# Designing a minibinder against ORF5

The target is ORF5 from Enterobacterales.

Target sequence: MACIDPTQLNKLRNLLDELSDTQATNAIYFSWGNTHQQIADMRNVTPVSVRKSLEEARKKMGLNSLDSLRSVVTTRVQVHIWLACSQLSMSCLQNQ

Starting binder sequence: SLASLVRTRKAILELIEEMIDEAAAQAGAGGDDDDLRDLRRNIKREIEDAQELIEEIDFEDPSENFLKVIIAIIDILEEGKEYLRKLAEANN

This is the structural model for those sequences.
Amino acid sequence: MACIDPTQLNKLRNLLDELSDTQATNAIYFSWGNTHQQIADMRNVTPVSVRKSLEEARKKMGLNSLDSLRSVVTTRVQVHIWLACSQLSMSCLQNQ
Amino acid sequence: SLASLVRTRKAILELIEEMIDEAAAQAGAGGDDDDLRDLRRNIKREIEDAQELIEEIDFEDPSENFLKVIIAIIDILEEGKEYLRKLAEANN
Repeated sequence: MACIDPTQLNKLRNLLDELSDTQATNAIYFSWGNTHQQIADMRNVTPVSVRKSLEEARKKMGLNSLDSLRSVVTTRVQVHIWLACSQLSMSCLQNQ
Repeated sequence: SLASLVRTRKAILELIEEMIDEAAAQAGAGGDDDDLRDLRRNIKREIEDAQELIEEIDFEDPSENFLKVIIAIIDILEEGKEYLRKLAEANN
């Protein structure tokens, strides 16, 4: 299984610019269904540090729960993709 | 749900390919420049690669391929915008 390019992960982290790089990385992995332990294993850190990072991300985003954090991150990524599709569609119309 | 996200990503890739193909068809000879043909071919190859990644998603352990697919779609969309921009320049 190929490793993810850190530069490409930056594109996703930029969607969560109120978070630190560590917080954004953990939040992105969390939104895809990874447990705290799985994130810890992938990042070679402790599950406690992951949990603390996700709680700080939740607080920075003004959210009441980690489930809300997961939902907001997932939605932000999907909205970004949808907006990029819309921009591409508009570019197609302009070429007419 | 995870399955719904997969279906949405499949649909997005198909839509991008359709838009690129339609733009190339509308441009006709204006789109026959070597650089434009190479860029379009590269975009279509990346779409095929992303579709293969989607087929490899293991819903019991999805995390890495899911992330790769999202990144691939963002890259493909950026390249598609560049292709359309260059196509417009070629037709002026």

Every structure and change in binding described here is computed, and none has been measured.

## Round 1

Q: What happens to predicted binding with Ile16→Leu in the binder's first helix, plus Ile71→Val and Ala88→Lys in its third?

A: It likely goes down. Neither the variant nor the starting design settles into a reliable position on the target, so contacts cannot explain the decline. The starting design remains the parent sequence.

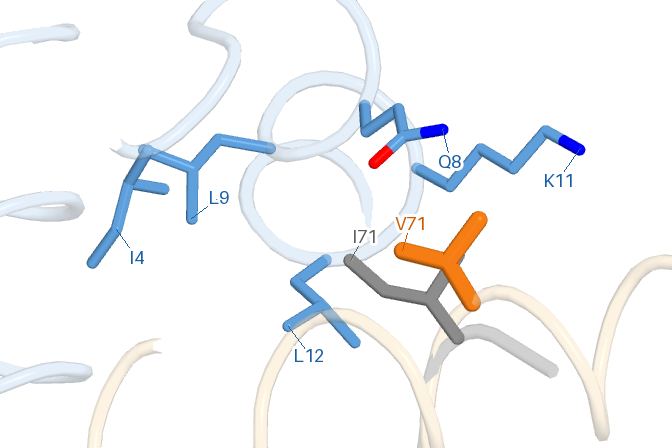
Ile71→Val with target Ile4, Gln8 and Leu12, showing the old side chain in gray, the new in orange and target residues in blue. Only one of the repeated predictions is pictured each time, with dashes for its possible hydrogen bonds; some don't hold up in repeat predictions, and the text doesn't count them.

## Round 2

Q: Does Ile70→Trp, in the third helix, sacrifice predicted binding strength?

A: Yes, and the mutation is dropped. Tryptophan offers more hydrophobic surface but needs more room. With the binder's placement still uncertain, we cannot tell whether size is the trouble.

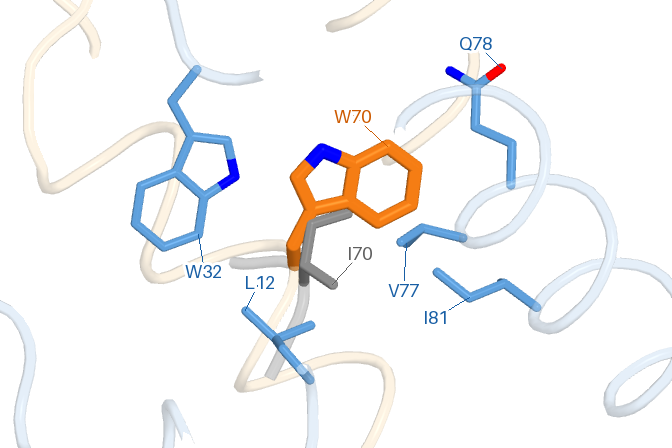
Ile70→Trp with target Leu12, Trp32 and Ile81.

## Round 3

Q: Are Ile12→Arg, Ile70→Val and Glu78→Lys together likely to harm binding?

A: Yes, they are likely harmful. They make the first and third helices more positive and less hydrophobic, but there is again no dependable complex to interpret. The parent sequence stays.

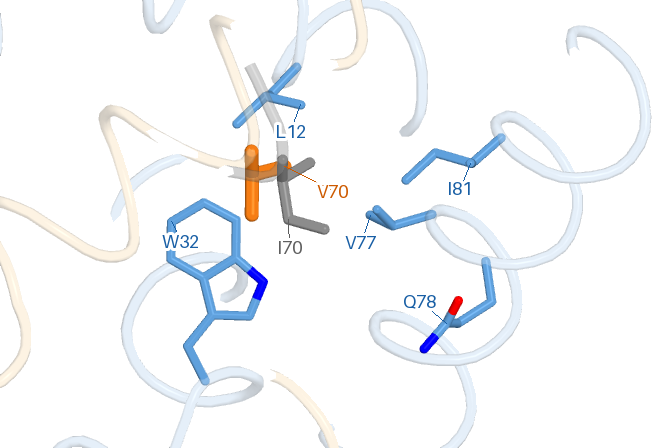
Ile70→Val with target Leu12, Trp32 and Ile81.

## Round 4

Q: A colleague expects Glu64→Ile, Lys81→Gln and Ala88→His to weaken binding. Do the predictions agree?

A: No, predicted binding is far stronger, and a well-defined complex appears. Near the start of the third helix, binder Ile64 rests against target Ile4, Tyr29 and Met42, a largely nonpolar patch that plausibly suits isoleucine better than charged glutamate. Toward the other end, binder Gln81 and His88 hydrogen-bond to target Ser91 and Asn95, respectively. No single mutation can take the credit, and all three enter the parent sequence.

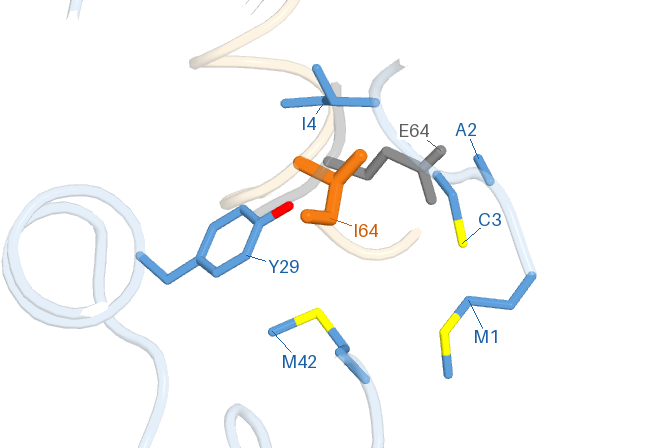
Glu64→Ile with target Ile4, Tyr29 and Met42.

## Round 5

Q: Do Ile71→Phe, Ile74→His and His88→Leu make a weaker or stronger partner in the model?

A: Much weaker, it appears, and the binder no longer docks convincingly. In the parent sequence, Ile71 touches target Gln8 and Leu12, Ile74 touches target His80, and His88 bonds to target Asn95. Rings may fit poorly in place of the isoleucines, and leucine's side chain cannot hydrogen-bond. We keep none of these mutations.

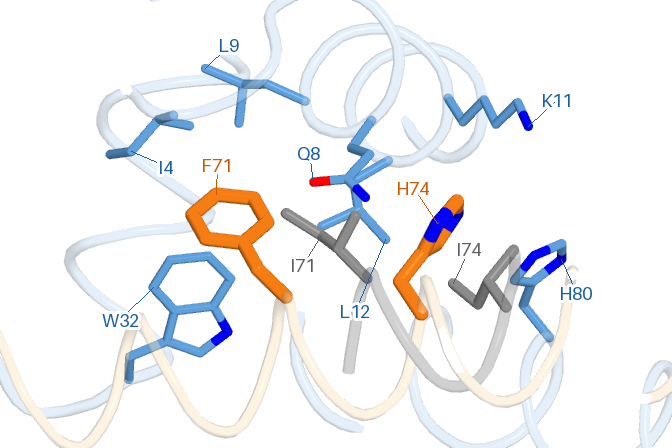
Ile71→Phe and Ile74→His with target Gln8, Leu12 and His80.

## Round 6

Q: What do Glu22→Phe, Lys68→Pro and His88→Met do to predicted binding?

A: It likely falls sharply, and the binder's position becomes uncertain. Binder Glu22 only grazes target Gln96, while Lys68 lies against target Ile4. Proline at 68 may distort the third helix, since it lacks a backbone NH, and methionine is a poor substitute for His88 as a hydrogen-bond partner to target Asn95. The parent sequence stands.

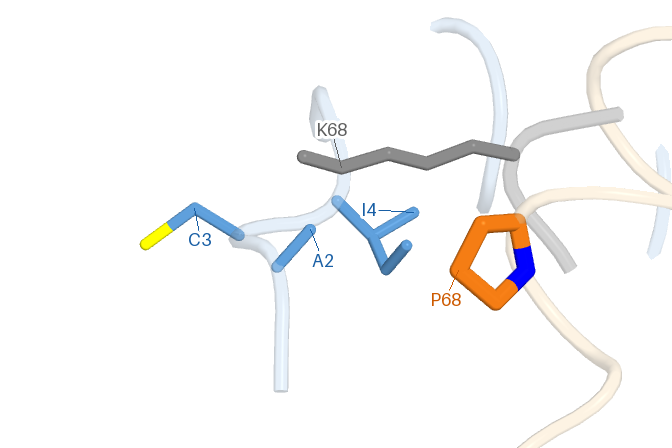
Lys68→Pro with target Ala2, Cys3 and Ile4.

## Round 7

Q: Is predicted strength sacrificed by Ser63→Asp, Ile64→Ser and Leu77→Tyr?

A: Yes, a great deal, along with any clear docking arrangement. Binder Ser63 touches target Trp32 and hydrogen-bonds to Asn34, so aspartate brings a charge to the interface. Serine at 64 offers little to the target's Ile4, Tyr29 and Met42 patch. Tyrosine may be too large where binder Leu77 meets target Ala84 and Cys85. Any of these could contribute, and all are discarded.

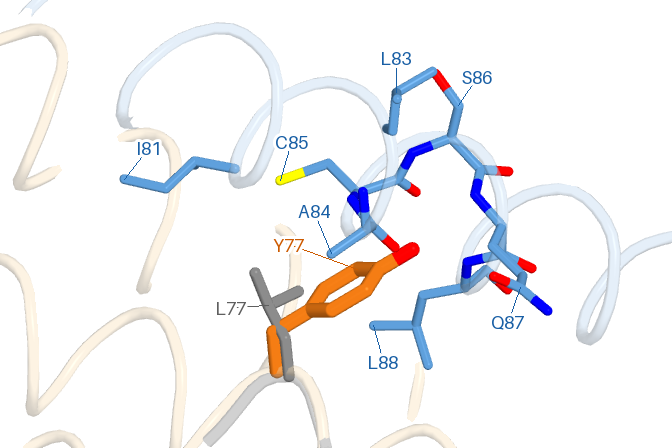
Leu77→Tyr, laid onto the parent sequence's pose, with target Ile81, Ala84 and Cys85.

## Round 8

Q: Are Gln26→Leu, Glu60→Val and Ile70→Val likely to be harmful?

A: Yes, very harmful by prediction, leaving no trustworthy complex. Binder Gln26 merely brushes target Gln96, and Glu60, in a loop, has no lasting target contact. Binder Ile70 leans on target Trp32, so shortening it may loosen that fit, although the other mutations could also matter. The parent sequence is unchanged.

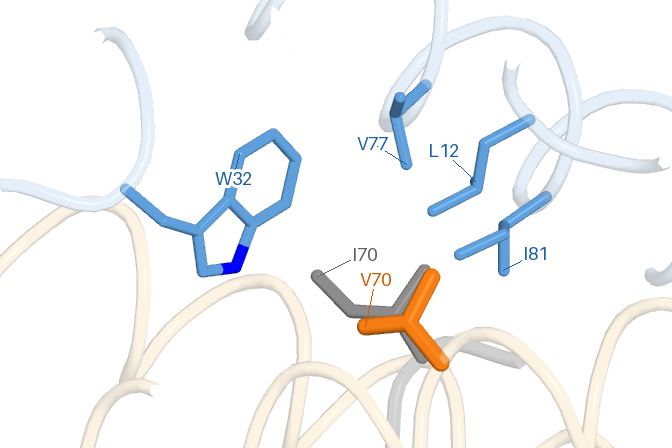
Ile70→Val with target Leu12, Trp32 and Ile81.

## Round 9

Q: Is my colleague justified in expecting poorer binding from Met19→Tyr, Leu67→Val and Ile74→Phe?

A: Yes, predicted binding is far poorer. Binder Tyr19 keeps methionine's contacts with target Leu88, Ser89 and Cys92. Val67 still meets target Ile4, Tyr29 and Trp32 but no longer reaches Ile28. Phe74 spreads beyond target His80 to Lys11, Leu12 and Ile81. Elsewhere, binder Ile12, Ile70 and Gln81 gain contacts, while His88 loses its bond to target Asn95. Extra contacts need not mean a better fit, and we keep the parent sequence.

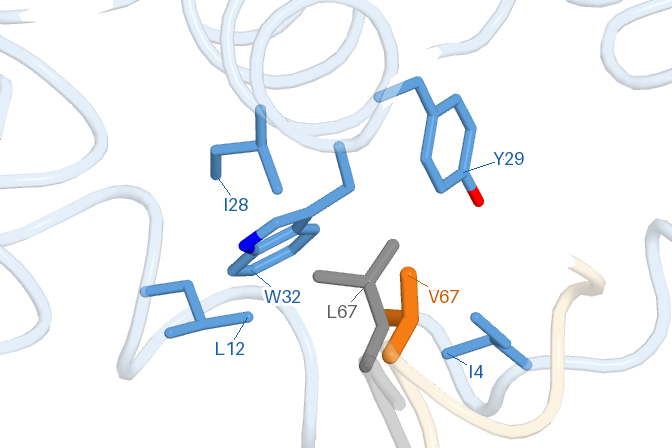
Leu67→Val with target Ile4, Ile28, Tyr29 and Trp32.

## Round 10

Q: Is the variant with Met19→Tyr alone predicted to be a weaker or stronger partner?

A: Weaker, it appears, so it is set aside. On the first helix, tyrosine keeps target Leu88 and Ser89 but this time loses Cys92. Flexible methionine may follow this surface better than a rigid ring. The decline is smaller than in round 9, suggesting that the other mutations added to that loss.

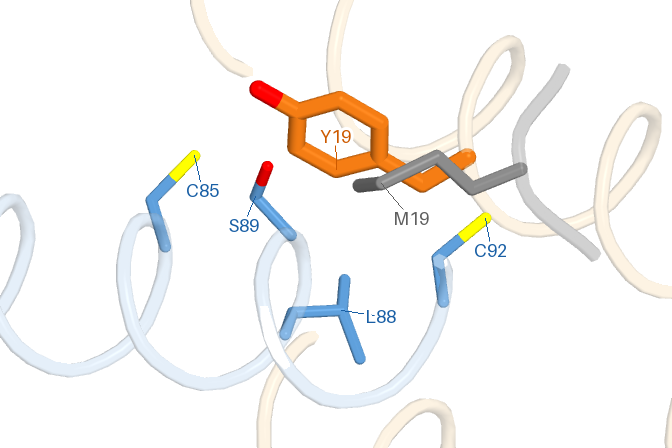
Met19→Tyr with target Leu88, Ser89 and Cys92.

## Round 11

Q: What happens to predicted binding with Ser63→Pro, Gly80→Ser and Leu84→Val?

A: It likely goes up. Binder Pro63 trades contacts with target Trp32 and Asn34 for one with Gly33, and proline is often comfortable at the start of a helix. Ser80 sits against target Leu88, which glycine hardly reached. The smaller Val84 gives up Leu88 but keeps target Ser91 and Cys92. Binder Ile74 also gains target Ile81, and binder Gln81 adds a hydrogen bond to the backbone of target Leu88. The helix may now seat better, and all three mutations join the parent sequence.

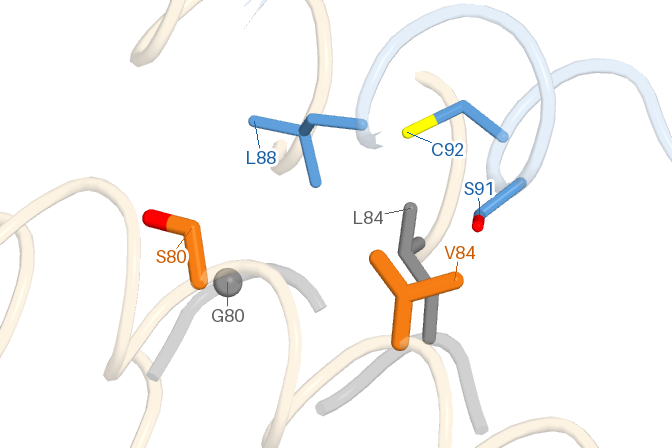
Leu84→Val and Gly80→Ser with target Leu88, Ser91 and Cys92.

## Round 12

Q: Do Pro63→Ala, Leu67→Val and Gln81→Met cost any predicted strength?

A: Yes, so they are not kept. Binder Ala63 touches target Asn34 as well as Gly33, but Val67 loses target Tyr29. Met81 lies against target Gln87 and Leu88, giving up glutamine's hydrogen bonds to Ser91 and the Leu88 backbone. Binder Ile70 also loses target Ile81. As in round 9, valine seems too short to cover everything Leu67 does.

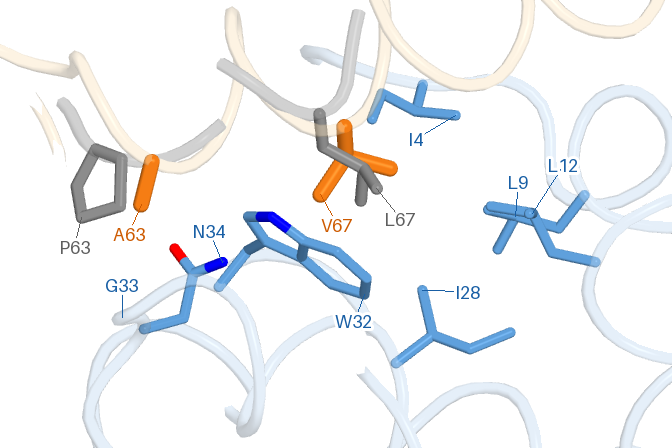
Leu67→Val and Pro63→Ala with target Ile28, Trp32, Gly33 and Asn34.

## Round 13

Q: Are Thr8→Arg, Ile20→Val and Asp75→Asn likely to hurt binding?

A: No, together they are likely neutral. Binder positions 8 and 20, on the first helix, make no steady target contact before or after. At 75, a salt bridge to target Lys11 becomes a hydrogen bond, suggesting that an uncharged polar partner can serve. With nothing gained, the parent sequence stays.

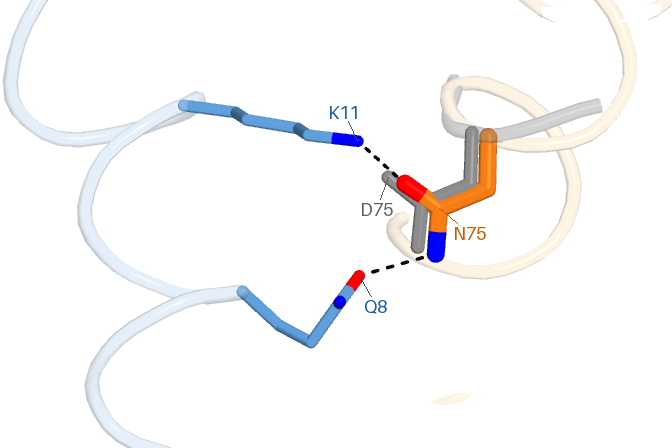
Asp75→Asn with target Gln8 and Lys11.

## Round 14

Q: My colleague suspects that Leu5→Arg binds more poorly than the parent sequence. What does the model say?

A: It predicts stronger binding. Neither side chain, early in the first helix, holds a contact with the target, although binder Ile64 picks up target Met42 again. The contacts do not really explain the gain, which may be an indirect effect of charge or folding. Arg5 is carried forward.

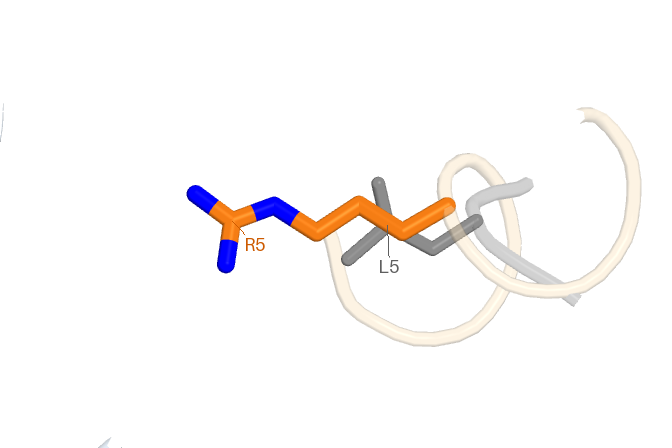
Leu5→Arg, with no target residue close enough to draw.

## Round 15

Q: Do Met19→Ile, Glu22→Leu and Gln26→Arg give a weaker or stronger predicted partner?

A: Weaker, it appears. Along the first helix, Ile19 keeps methionine's contacts, Leu22 reaches target Cys92, and Arg26 exchanges target Gln96 for hydrogen bonds to the backbone at Cys92 and Asn95. However, binder Val84 loses target Cys92, and binder Gln81 swaps its usual bonds for one to the target Ala84 backbone. The first helix may be gaining at the expense of the third. The parent sequence remains.

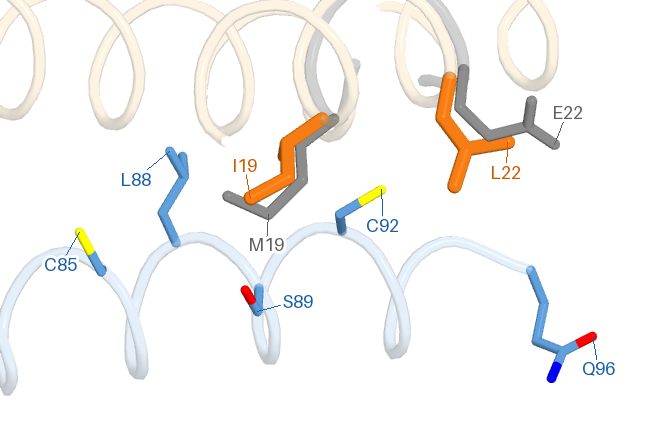
Met19→Ile and Glu22→Leu with target Leu88, Ser89, Cys92 and Gln96.

## Round 16

Q: Where does predicted binding go with Met19→Ile, Gln26→Arg and Phe66→Leu?

A: It likely goes down. Binder Ile19 retains the same target neighbors, but Arg26 leaves target Gln96 and only skims Cys92 and Leu93. On the third helix, Leu66 hardly reaches target Trp32, where phenylalanine offers a broad aromatic surface. Binder Val84 again loses target Cys92. Nothing is carried forward.

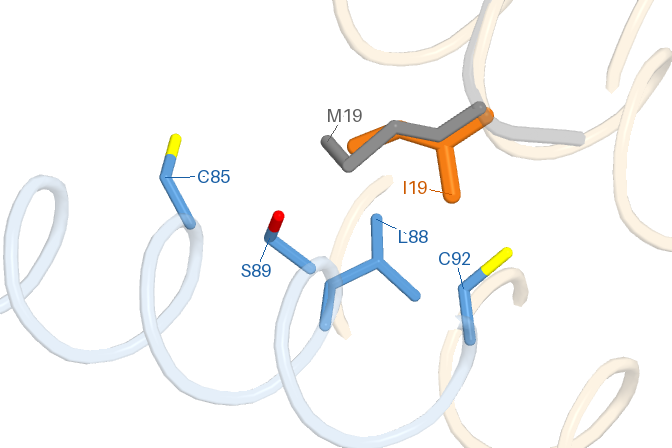
Met19→Ile with target Leu88, Ser89 and Cys92.

## Round 17

Q: Do Met19→Ile, Gln51→Arg and Phe66→Leu sacrifice predicted strength?

A: Yes, and they too are dropped. Binder position 51, on the second helix, has no steady target contact either way. Ile19 loses target Cys92, and Leu66 again makes only glancing contact with target Trp32. Binder Gln81 still touches target Leu88 but shifts its hydrogen bonding as in round 15. Isoleucine's branching may disturb the fit around position 19, though it has not been tested alone.

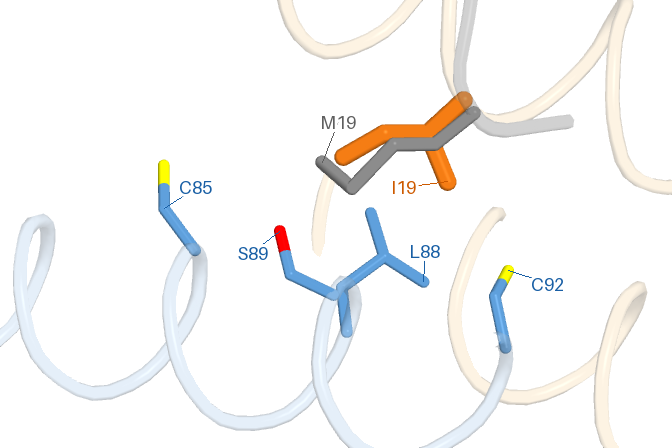
Met19→Ile with target Cys85, Leu88, Ser89 and Cys92.

## Round 18

Q: Is Gln26→Arg by itself likely to harm binding?

A: No, it is likely neutral, and the parent sequence is retained. Binder Arg26 rests against target Gln96 as glutamine does. This suggests that the declines in rounds 15 and 16 involve the accompanying mutations, of which Met19→Ile is common to both.

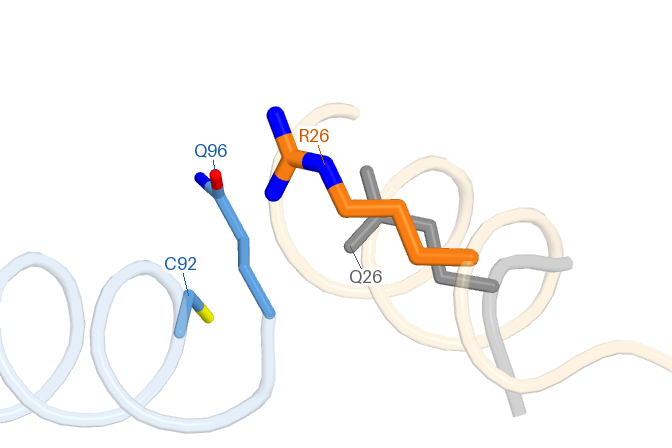
Gln26→Arg with target Cys92 and Gln96.

## What the predictions favor

The best design comes from round 14, and its predicted binding is far better than that of the start. It carries Leu5→Arg, Ser63→Pro, Glu64→Ile, Gly80→Ser, Lys81→Gln, Leu84→Val and Ala88→His.

Final binder sequence: SLASRVRTRKAILELIEEMIDEAAAQAGAGGDDDDLRDLRRNIKREIEDAQELIEEIDFEDPPINFLKVIIAIIDILEESQEYVRKLHEANN

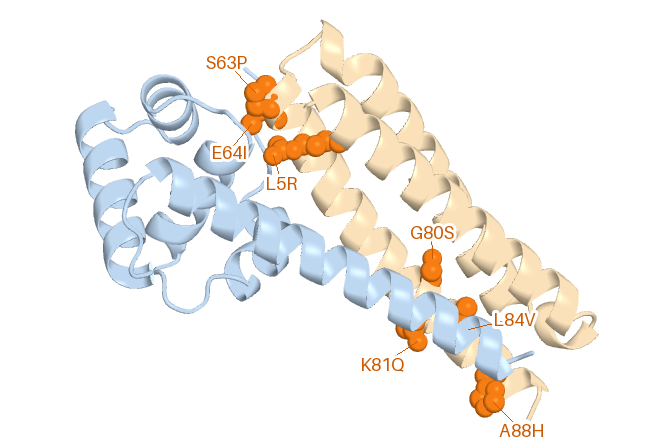
The final complex, with the target in pale blue, the binder in pale orange and side chains that differ from the start as orange spheres.

The predictions favor a long hydrophobic face on the binder's third helix. Ile64 and Leu67 cover the patch around target Ile4 and Tyr29, while Phe66, Leu67 and Ile70 meet target Trp32. Binder Ile71 reaches target Leu12, and Ile70, Ile73, Ile74 and Leu77 surround target Ile81. Compact residues appear to suit binder positions 63, 80 and 84.

Polar side chains complete that face. Binder Asp75 and Glu78 form salt bridges with target Lys11, though asparagine seems tolerated at 75. Binder Gln81 hydrogen-bonds to target Ser91 and the Leu88 backbone, and binder His88 to target Asn95. From the first helix, Arg9 bonds to target Gln78, and Ile16 and flexible Met19 rest on target Leu88. Arginine is also favored at binder position 5, for reasons that remain unclear.

The clearest things to avoid are tyrosine at binder position 19 and, in the starting design, tryptophan at 70. Evidence from combined mutations also argues against isoleucine at 19, smaller side chains at 64, 66, 67 or 70, rings at 71, 74 or 77, proline at 68, and nonpolar replacements for the hydrogen-bonding residues at 81 and 88.